User: How can an 80-residue minibinder grip a surface that mixes hydrophobic patches, charged side chains and exposed backbone? The target is a TNase-like domain-containing protein from a marine sediment metagenome.

Target: MRYIGIDAPETRPGELEAFGMEAWQANRQLVEGKIVHLERDVSETDKYGRLLRYIYVSDIFVNAELVRQGLARAKAYPPDTKYHDYLEKLEQQARQAGRGMWAK

Starting binder: SDDELLALLFRNPAANARLFSAIGPTVLRMRRDGVDTASFETTLAGERYRVRLTAINGAAASPESRTEDFRVRIRNLDDQ

This is the structural model for those sequences.
């Protein structure tokens, strides 16, 4: 599955293993027994057959939170642009606050 | 707390992306087969897990819907 409207840096091989148990427990606690809400824009899948969605968990807009924390860039992929202006504003906030990839 | 969980989640965005990347093929399969429940297995930190998705509104009930809701259950297969 791909997040609509963002471009996240690829993780290095083995990075998941380095944070594996702690990160996995956080992911499990975030999603376990919760409702995952998927919102489609225009496109069902990308050209590689990967599902394209805006993702929400416990009312957290995951696509947006990744941008807000400086873990992804806002990027428009027409025609799937419903939240692009909002995501750009979040990127600017992350840049101004020096979060994540924007840290000096 | 939720703030602590969010901080841990964003410390390792790869784990977040991997979980949701693995959910996608299962969602597509549920829609293809018209089923409301499906599972996939994954290995993390050397332990096996089964992730179960249950569609709240039914995969076949709203093929035109712009939204899809799933309850997620995760079981460690090596603990039990």
């Amino acid at each position: 599955m791909r997040y609509i409207g963002i471009d996240a840096p690829e993780t290095r091989p083995g990075e998941l293993e380095a944070f594996g148990m702690e990160a996995w427990q956080a992911n499990r606690q975030l999603v376990e027994g919760k409702i995952v809400h998927l919102e489609r824009d225009v496109s069902e899948t990308d050209k590689y057959g990967r599902l394209l969605r805006y993702i929400y968990v416990s009312d957290i807009f995951v696509n947006a939170e990744l941008v807000r924390q400086g873990l992804a860039r806002a990027k428009a992929y027409p025609p799937d642009t419903k939240y692009h202006d909002y995501l750009e504003k979040l990127e600017q906030q992350a840049r101004q606050a020096g979060r994540g990839m924007w840290a000096k | 707390s939720d703030d602590e969980l969010l901080a841990l989640l964003f410390r390792n965005p790869a784990a977040n992306a991997r979980l949701f990347s693995a959910i996608g093929p299962t969602v597509l399969r549920m829609r293809r087969d018209g089923v409301d429940t499906a599972s996939f297995e994954t290995t993390l930190a050397g332990e096996r897990y089964r992730v179960r998705l249950t569609a709240i509104n039914g995969a076949a009930a709203s093929p035109e819907s712009r939204t899809e809701d799933f309850r997620v259950r995760i079981r460690n297969l090596d603990d039990q």

Expert: It must bury nonpolar surface while giving polar groups partners to replace water. This binder lays two helices against the target and pairs its third strand with the target's backbone. All structures and binding changes here come from computational modelling, not measurement.

User: Does the L5I/V35E candidate bind less or more avidly than the starting design?

Expert: Far more avidly, by prediction, so both substitutions carry forward. In the binder's first helix, Leu5 touches target Gln29, whereas Ile5 meets target Lys34, Val57 and Ile60, plausibly burying more hydrophobic surface. Binder loop position 35 has no lasting contact either way, though neither substitution is tested alone.

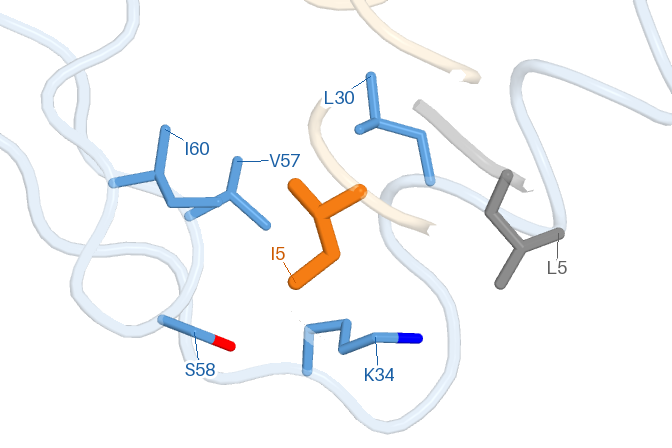
L5I near target Lys34, Val57 and Ile60, with the old binder overlaid on the new pose: old side chain gray, new orange, target residues blue. Each close-up shows one of several predicted models, with close polar atoms joined by dashes; some don't hold up in repeat predictions, and the text doesn't count them.

User: Does A17G/R18I hurt binding?

Expert: Yes, predicted binding suffers greatly. In the second helix, Ala17 rests against target Tyr3 and Thr11, while Arg18 grazes target Arg12 and Phe19. The candidate cannot be placed reliably, so contacts offer no explanation; glycine may destabilize the helix.

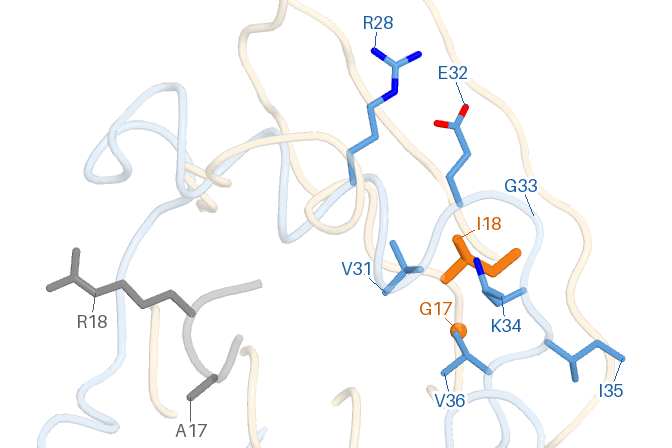
A17G/R18I overlaid on the earlier pose, with target Arg28, Val31 and Glu32.

User: Would L6N/A22P be expected to raise or lower binding?

Expert: Lower it sharply, most likely. Binder Leu6 contacts target Ile60 and Glu65, and binder Ala22 contacts target Leu16. No dependable binding arrangement emerges afterward. Asparagine sacrifices hydrophobic surface and proline can distort a helix, so either could be responsible.

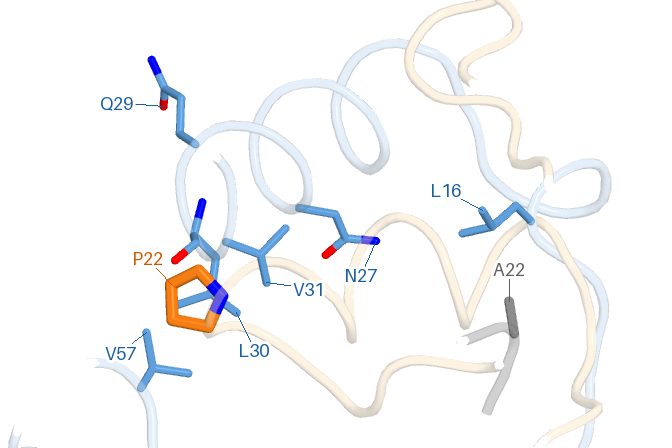
A22P overlaid on the earlier pose, with target Leu16, Asn27 and Val31.

User: If built, would D69S/I74L beat the best design so far?

Expert: Probably not; it is predicted to fall short. On the third strand, Ser69 keeps aspartate's hydrogen bond to target His37 but loses the packing. Binder Leu74 still touches target Trp24 and Arg28, without isoleucine's backbone hydrogen bond to the latter. Either loss might matter.

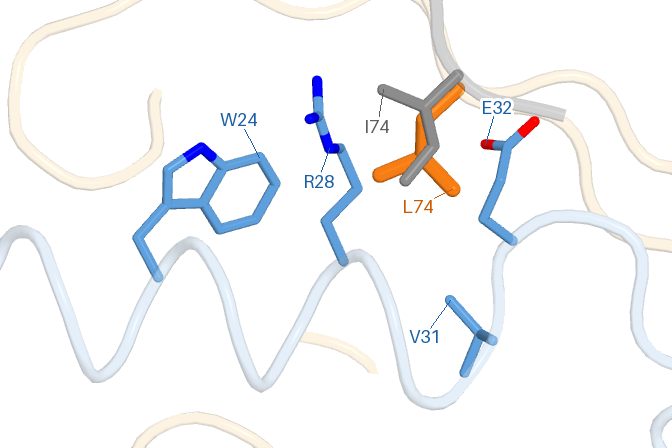
I74L beside target Trp24, Arg28 and Glu32.

User: Does R11N/I74V impair binding?

Expert: Yes, modelled binding is impaired. Replacing Arg11 in the first helix removes a salt bridge to target Glu22, and binder Val74 lacks the backbone hydrogen bond to target Arg28. This pair alone cannot apportion the cost.

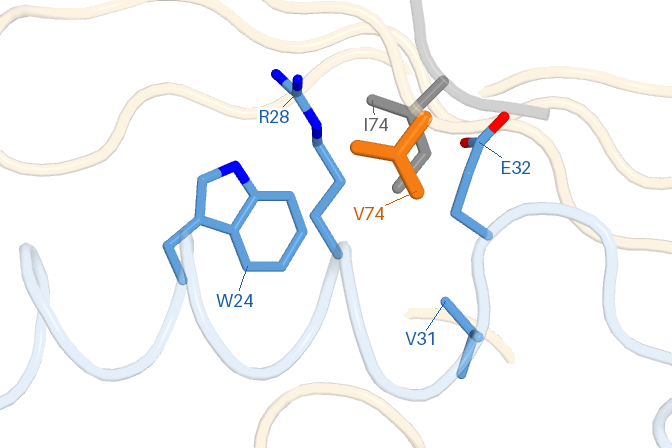
I74V beside target Trp24, Arg28 and Glu32.

User: What does I74V alone do to affinity?

Expert: It lowers predicted affinity. Here the backbone hydrogen bonds to target Arg28 and Glu32 survive, but contact with target Trp24 disappears. Valine is one carbon smaller and probably fills this spot less well.

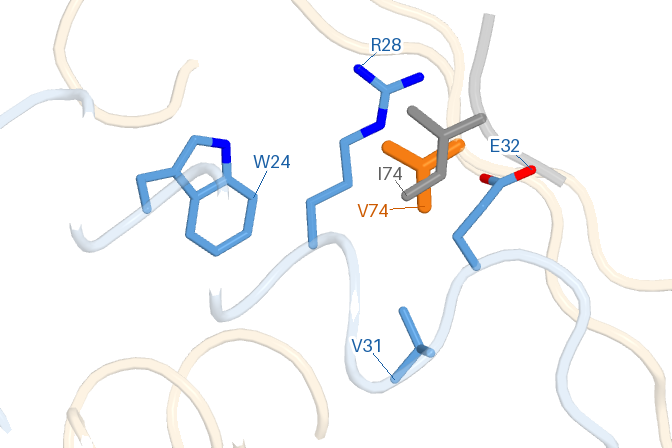
I74V with target Trp24, Arg28 and Val31.

User: Does A14Q/R18E bind less or more avidly than the best design so far?

Expert: More avidly in the model, and both substitutions are kept. Binder Ala14 and Arg18 only skim the target. Gln14 now hydrogen-bonds to the backbone of target Glu10, and Glu18 to that of target Gly14 and Glu15; both lean on target Phe19. These polar side chains seem to suit the loop's available backbone, though their separate contributions are unknown.

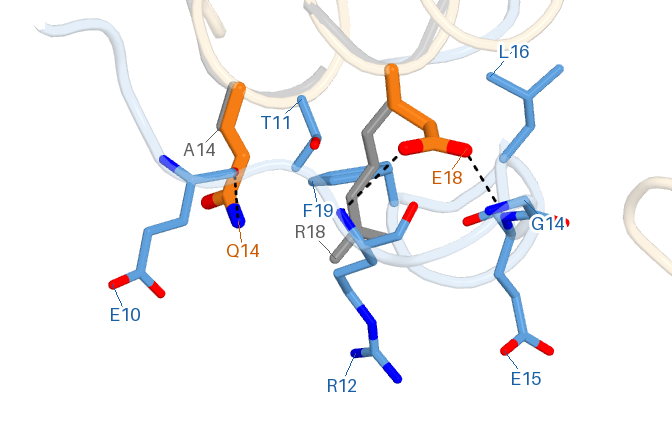
A14Q/R18E with target Glu10, Gly14, Glu15 and Phe19.

User: Does F10N/A15M hurt binding?

Expert: Yes, the computed loss is large. Binder Phe10 spans target Glu65, Gln69 and Leu71, while asparagine reaches only Leu71. Binder Met15 adds contact with target Leu16, beyond alanine's reach. Losing the aromatic ring may outweigh that gain, or methionine may crowd the site.

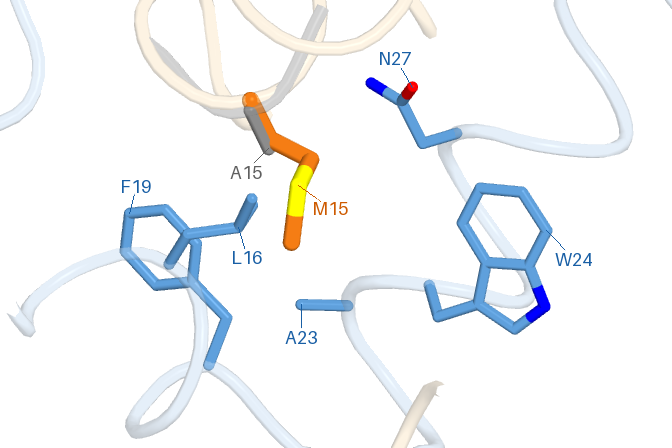
A15M among target Leu16, Phe19 and Asn27.

User: Should L8V/I74F raise or lower binding?

Expert: Lower it, the prediction says. Shortening binder Leu8 drops its contact with target Gln29. Binder Phe74 gains target Val31 but gives up target Trp24 and the backbone hydrogen bond to target Arg28, suggesting that a bulky ring fits differently from isoleucine.

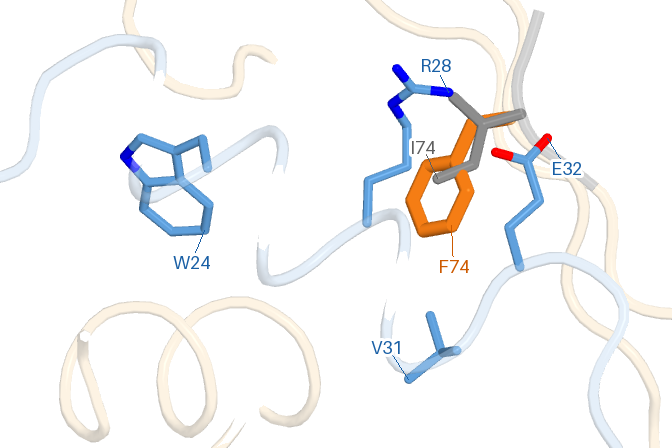
I74F with target Trp24, Arg28, Val31 and Glu32.

User: Would D69S alone beat the best design so far?

Expert: Probably not; weaker binding is expected. Serine again preserves the hydrogen bond to target His37 without aspartate's packing. The larger carboxylate apparently offers the histidine more than a hydroxyl can.

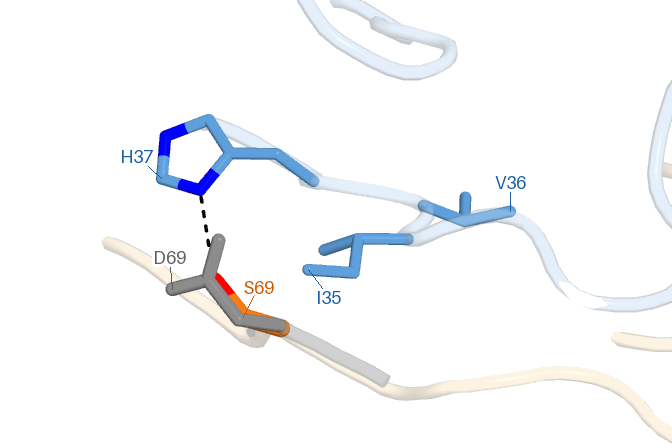
D69S beside target Ile35, Val36 and His37.

User: Does N12R/L19F impair binding?

Expert: Yes, predicted binding declines. Binder loop residue Asn12 hardly engages the target, whereas arginine forms a salt bridge with target Glu22. Binder Phe19 keeps leucine's contacts and adds target Trp24. Those gains do not explain the decline; losses elsewhere, including binder Pro13 against target Leu66, might.

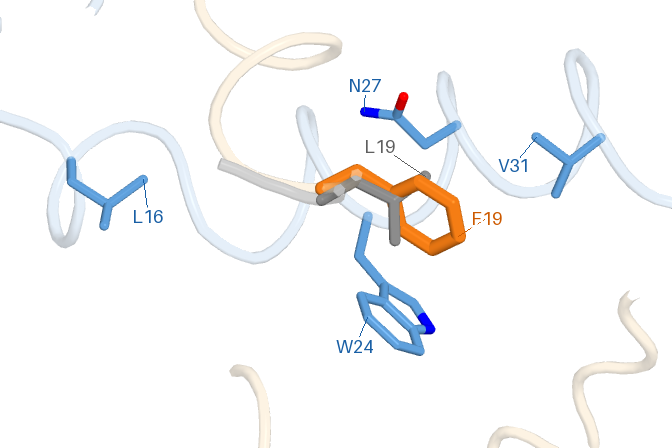
L19F among target Trp24, Asn27 and Val31.

User: What does N16E/F20M do to affinity?

Expert: It lowers computed affinity greatly. In the second helix, Glu16 gains a hydrogen bond to target Tyr3, but Met20 loses phenylalanine's contacts with target Leu30 and Val31. Poorer hydrophobic filling or a new charge beside that leucine could be costly.

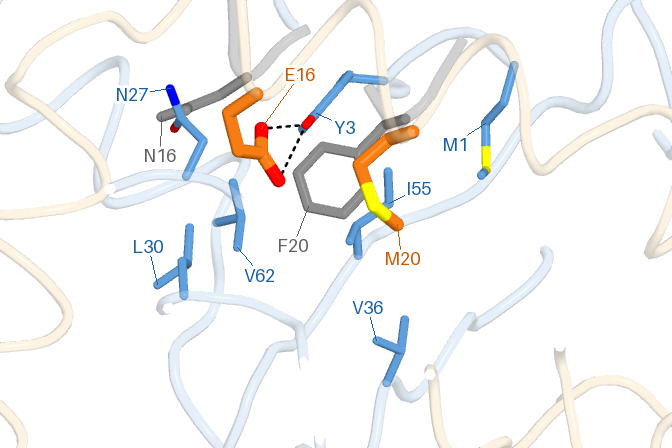
N16E/F20M with target Met1, Tyr3, Leu30 and Ile55.

User: Does Y49I/I56F bind less or more avidly?

Expert: Far less avidly, as modelled. Position 49 on the binder's second strand still touches target Trp24, and loop position 56 still touches target Ile35. These contacts leave the large drop unexplained.

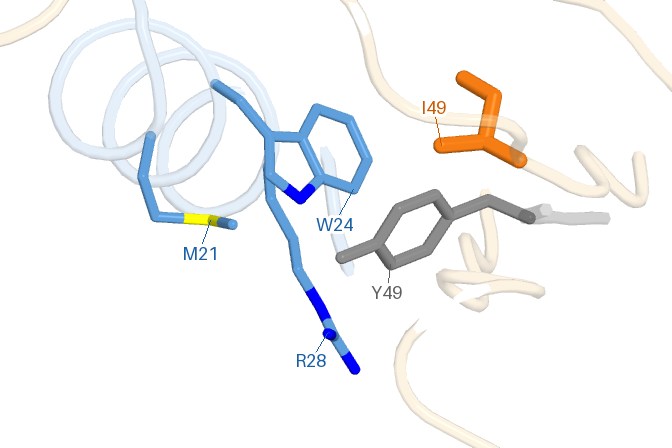
Y49I near target Met21, Trp24 and Arg28.

User: Does L6T/I56L hurt binding?

Expert: Yes, severely in the prediction. Binder Thr6 loses leucine's contact with target Ile60 and only brushes target Glu65, while binder Leu56 stays against target Ile35. Together with L6N, this suggests position 6 needs hydrophobic bulk, though neither candidate isolates it.

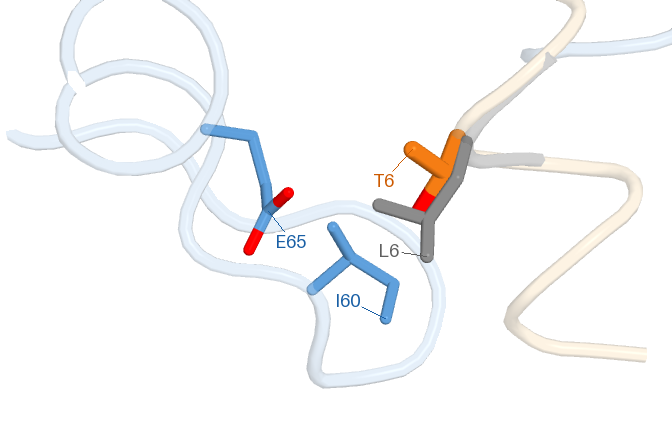
L6T beside target Ile60 and Glu65.

User: Would L44I be expected to raise or lower binding?

Expert: Raise it, by prediction, and the substitution carries forward. On the first strand, Leu44 contacts target Glu17 and Trp24; isoleucine keeps both and adds target Gly20 and Met21. Branching nearer the backbone suits strands and may fit this target helix more closely.

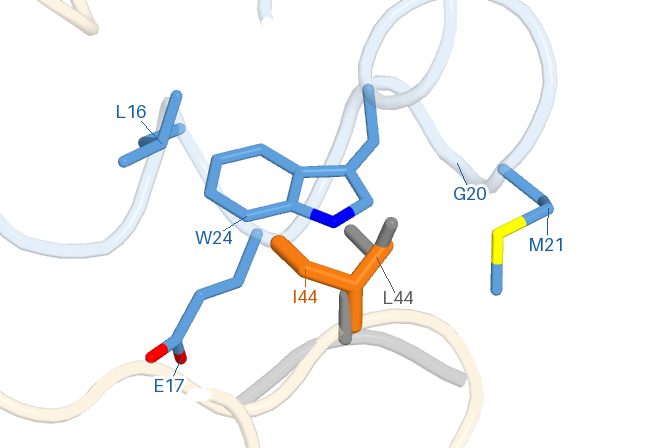
L44I against target Glu17, Gly20, Met21 and Trp24.

User: If built, would V51A beat the best design so far?

Expert: Probably not; it is predicted to fall far short. Val51 on the second strand touches target Trp24, whereas alanine makes no persistent contact, and the binder shifts position. Valine's branches may help hold the whole arrangement in place.

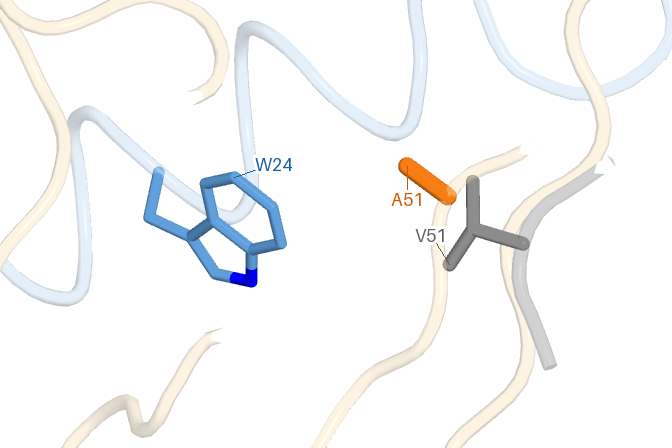
V51A with target Trp24.

User: Does I44L/V72M impair binding?

Expert: Yes, modelled binding is badly impaired. Restored binder Leu44 touches only target Trp24. Binder Met72 retains valine's contact with target Val31 and backbone bond to target Gly33. Undoing L44I probably contributes; methionine's share is unclear.

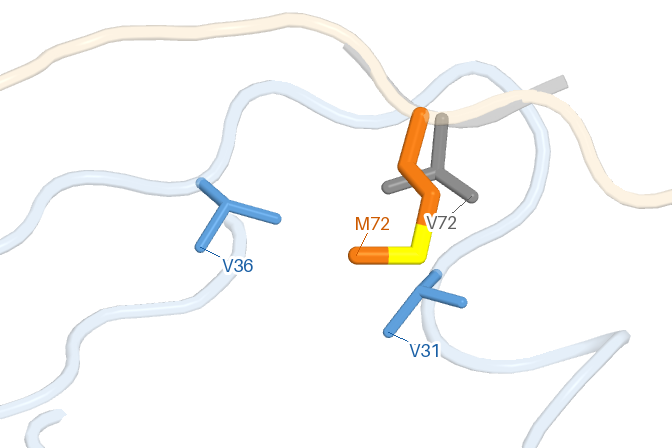
V72M beside target Val31 and Val36.

User: What does Y49I/E68D do to affinity?

Expert: It lowers predicted affinity sharply. Binder Ile49 keeps target Trp24 but loses tyrosine's contact with target Met21. Binder Asp68 preserves glutamate's salt bridge to target Arg53 and backbone pairing with target Leu38. Both Y49I candidates fare poorly, hinting that the ring matters, but each carries another substitution.

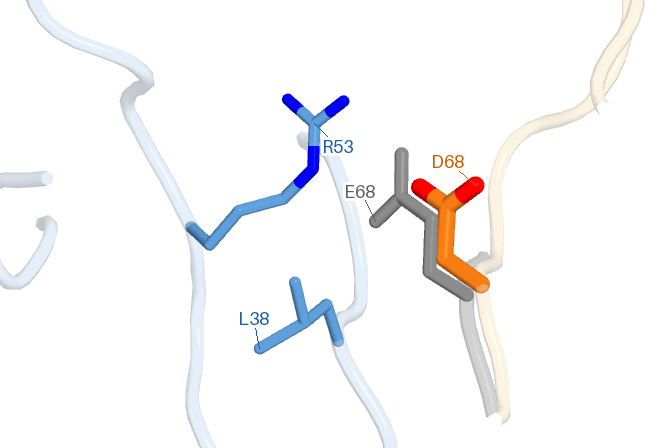
E68D beside target Leu38 and Arg53.

User: Which design is best overall?

Expert: The one carrying L5I/A14Q/R18E/V35E/L44I, predicted to bind far better than the start, with a confidently modelled interface.

Final binder: SDDEILALLFRNPQANAELFSAIGPTVLRMRRDGEDTASFETTIAGERYRVRLTAINGAAASPESRTEDFRVRIRNLDDQ

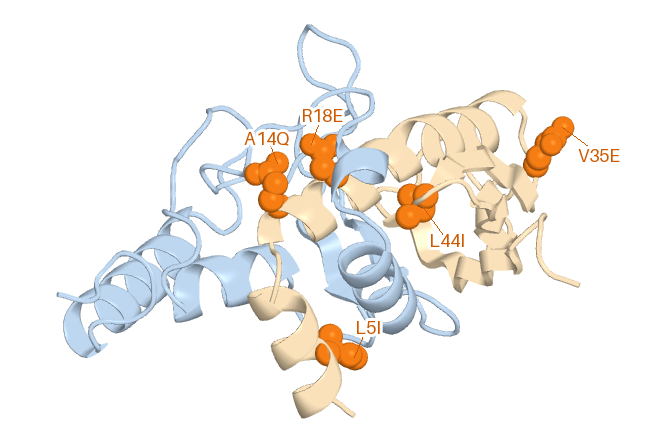
The final complex, with target pale blue, binder pale orange and substituted side chains as orange spheres.

User: What does this target want from a binder?

Expert: The predictions favor closely fitted hydrophobic side chains around target Trp24. Single substitutions support binder Ile44, Val51 and Ile74 there, while paired ones suggest keeping Tyr49. Paired evidence also favors aliphatic binder Ile5 and Leu6 against target Ile60, and aromatic binder Phe10 and Phe20 near target Leu71 and Leu30, respectively.

For polar contacts, they favor binder Gln14 and Glu18 together, reaching the target's loop backbone, and binder Asp69 against target His37, on a strand paired with the target's own. They disfavor shrinking the hydrophobic anchors and, more tentatively, putting glycine or proline into the second helix or adding bulk merely to gain contacts.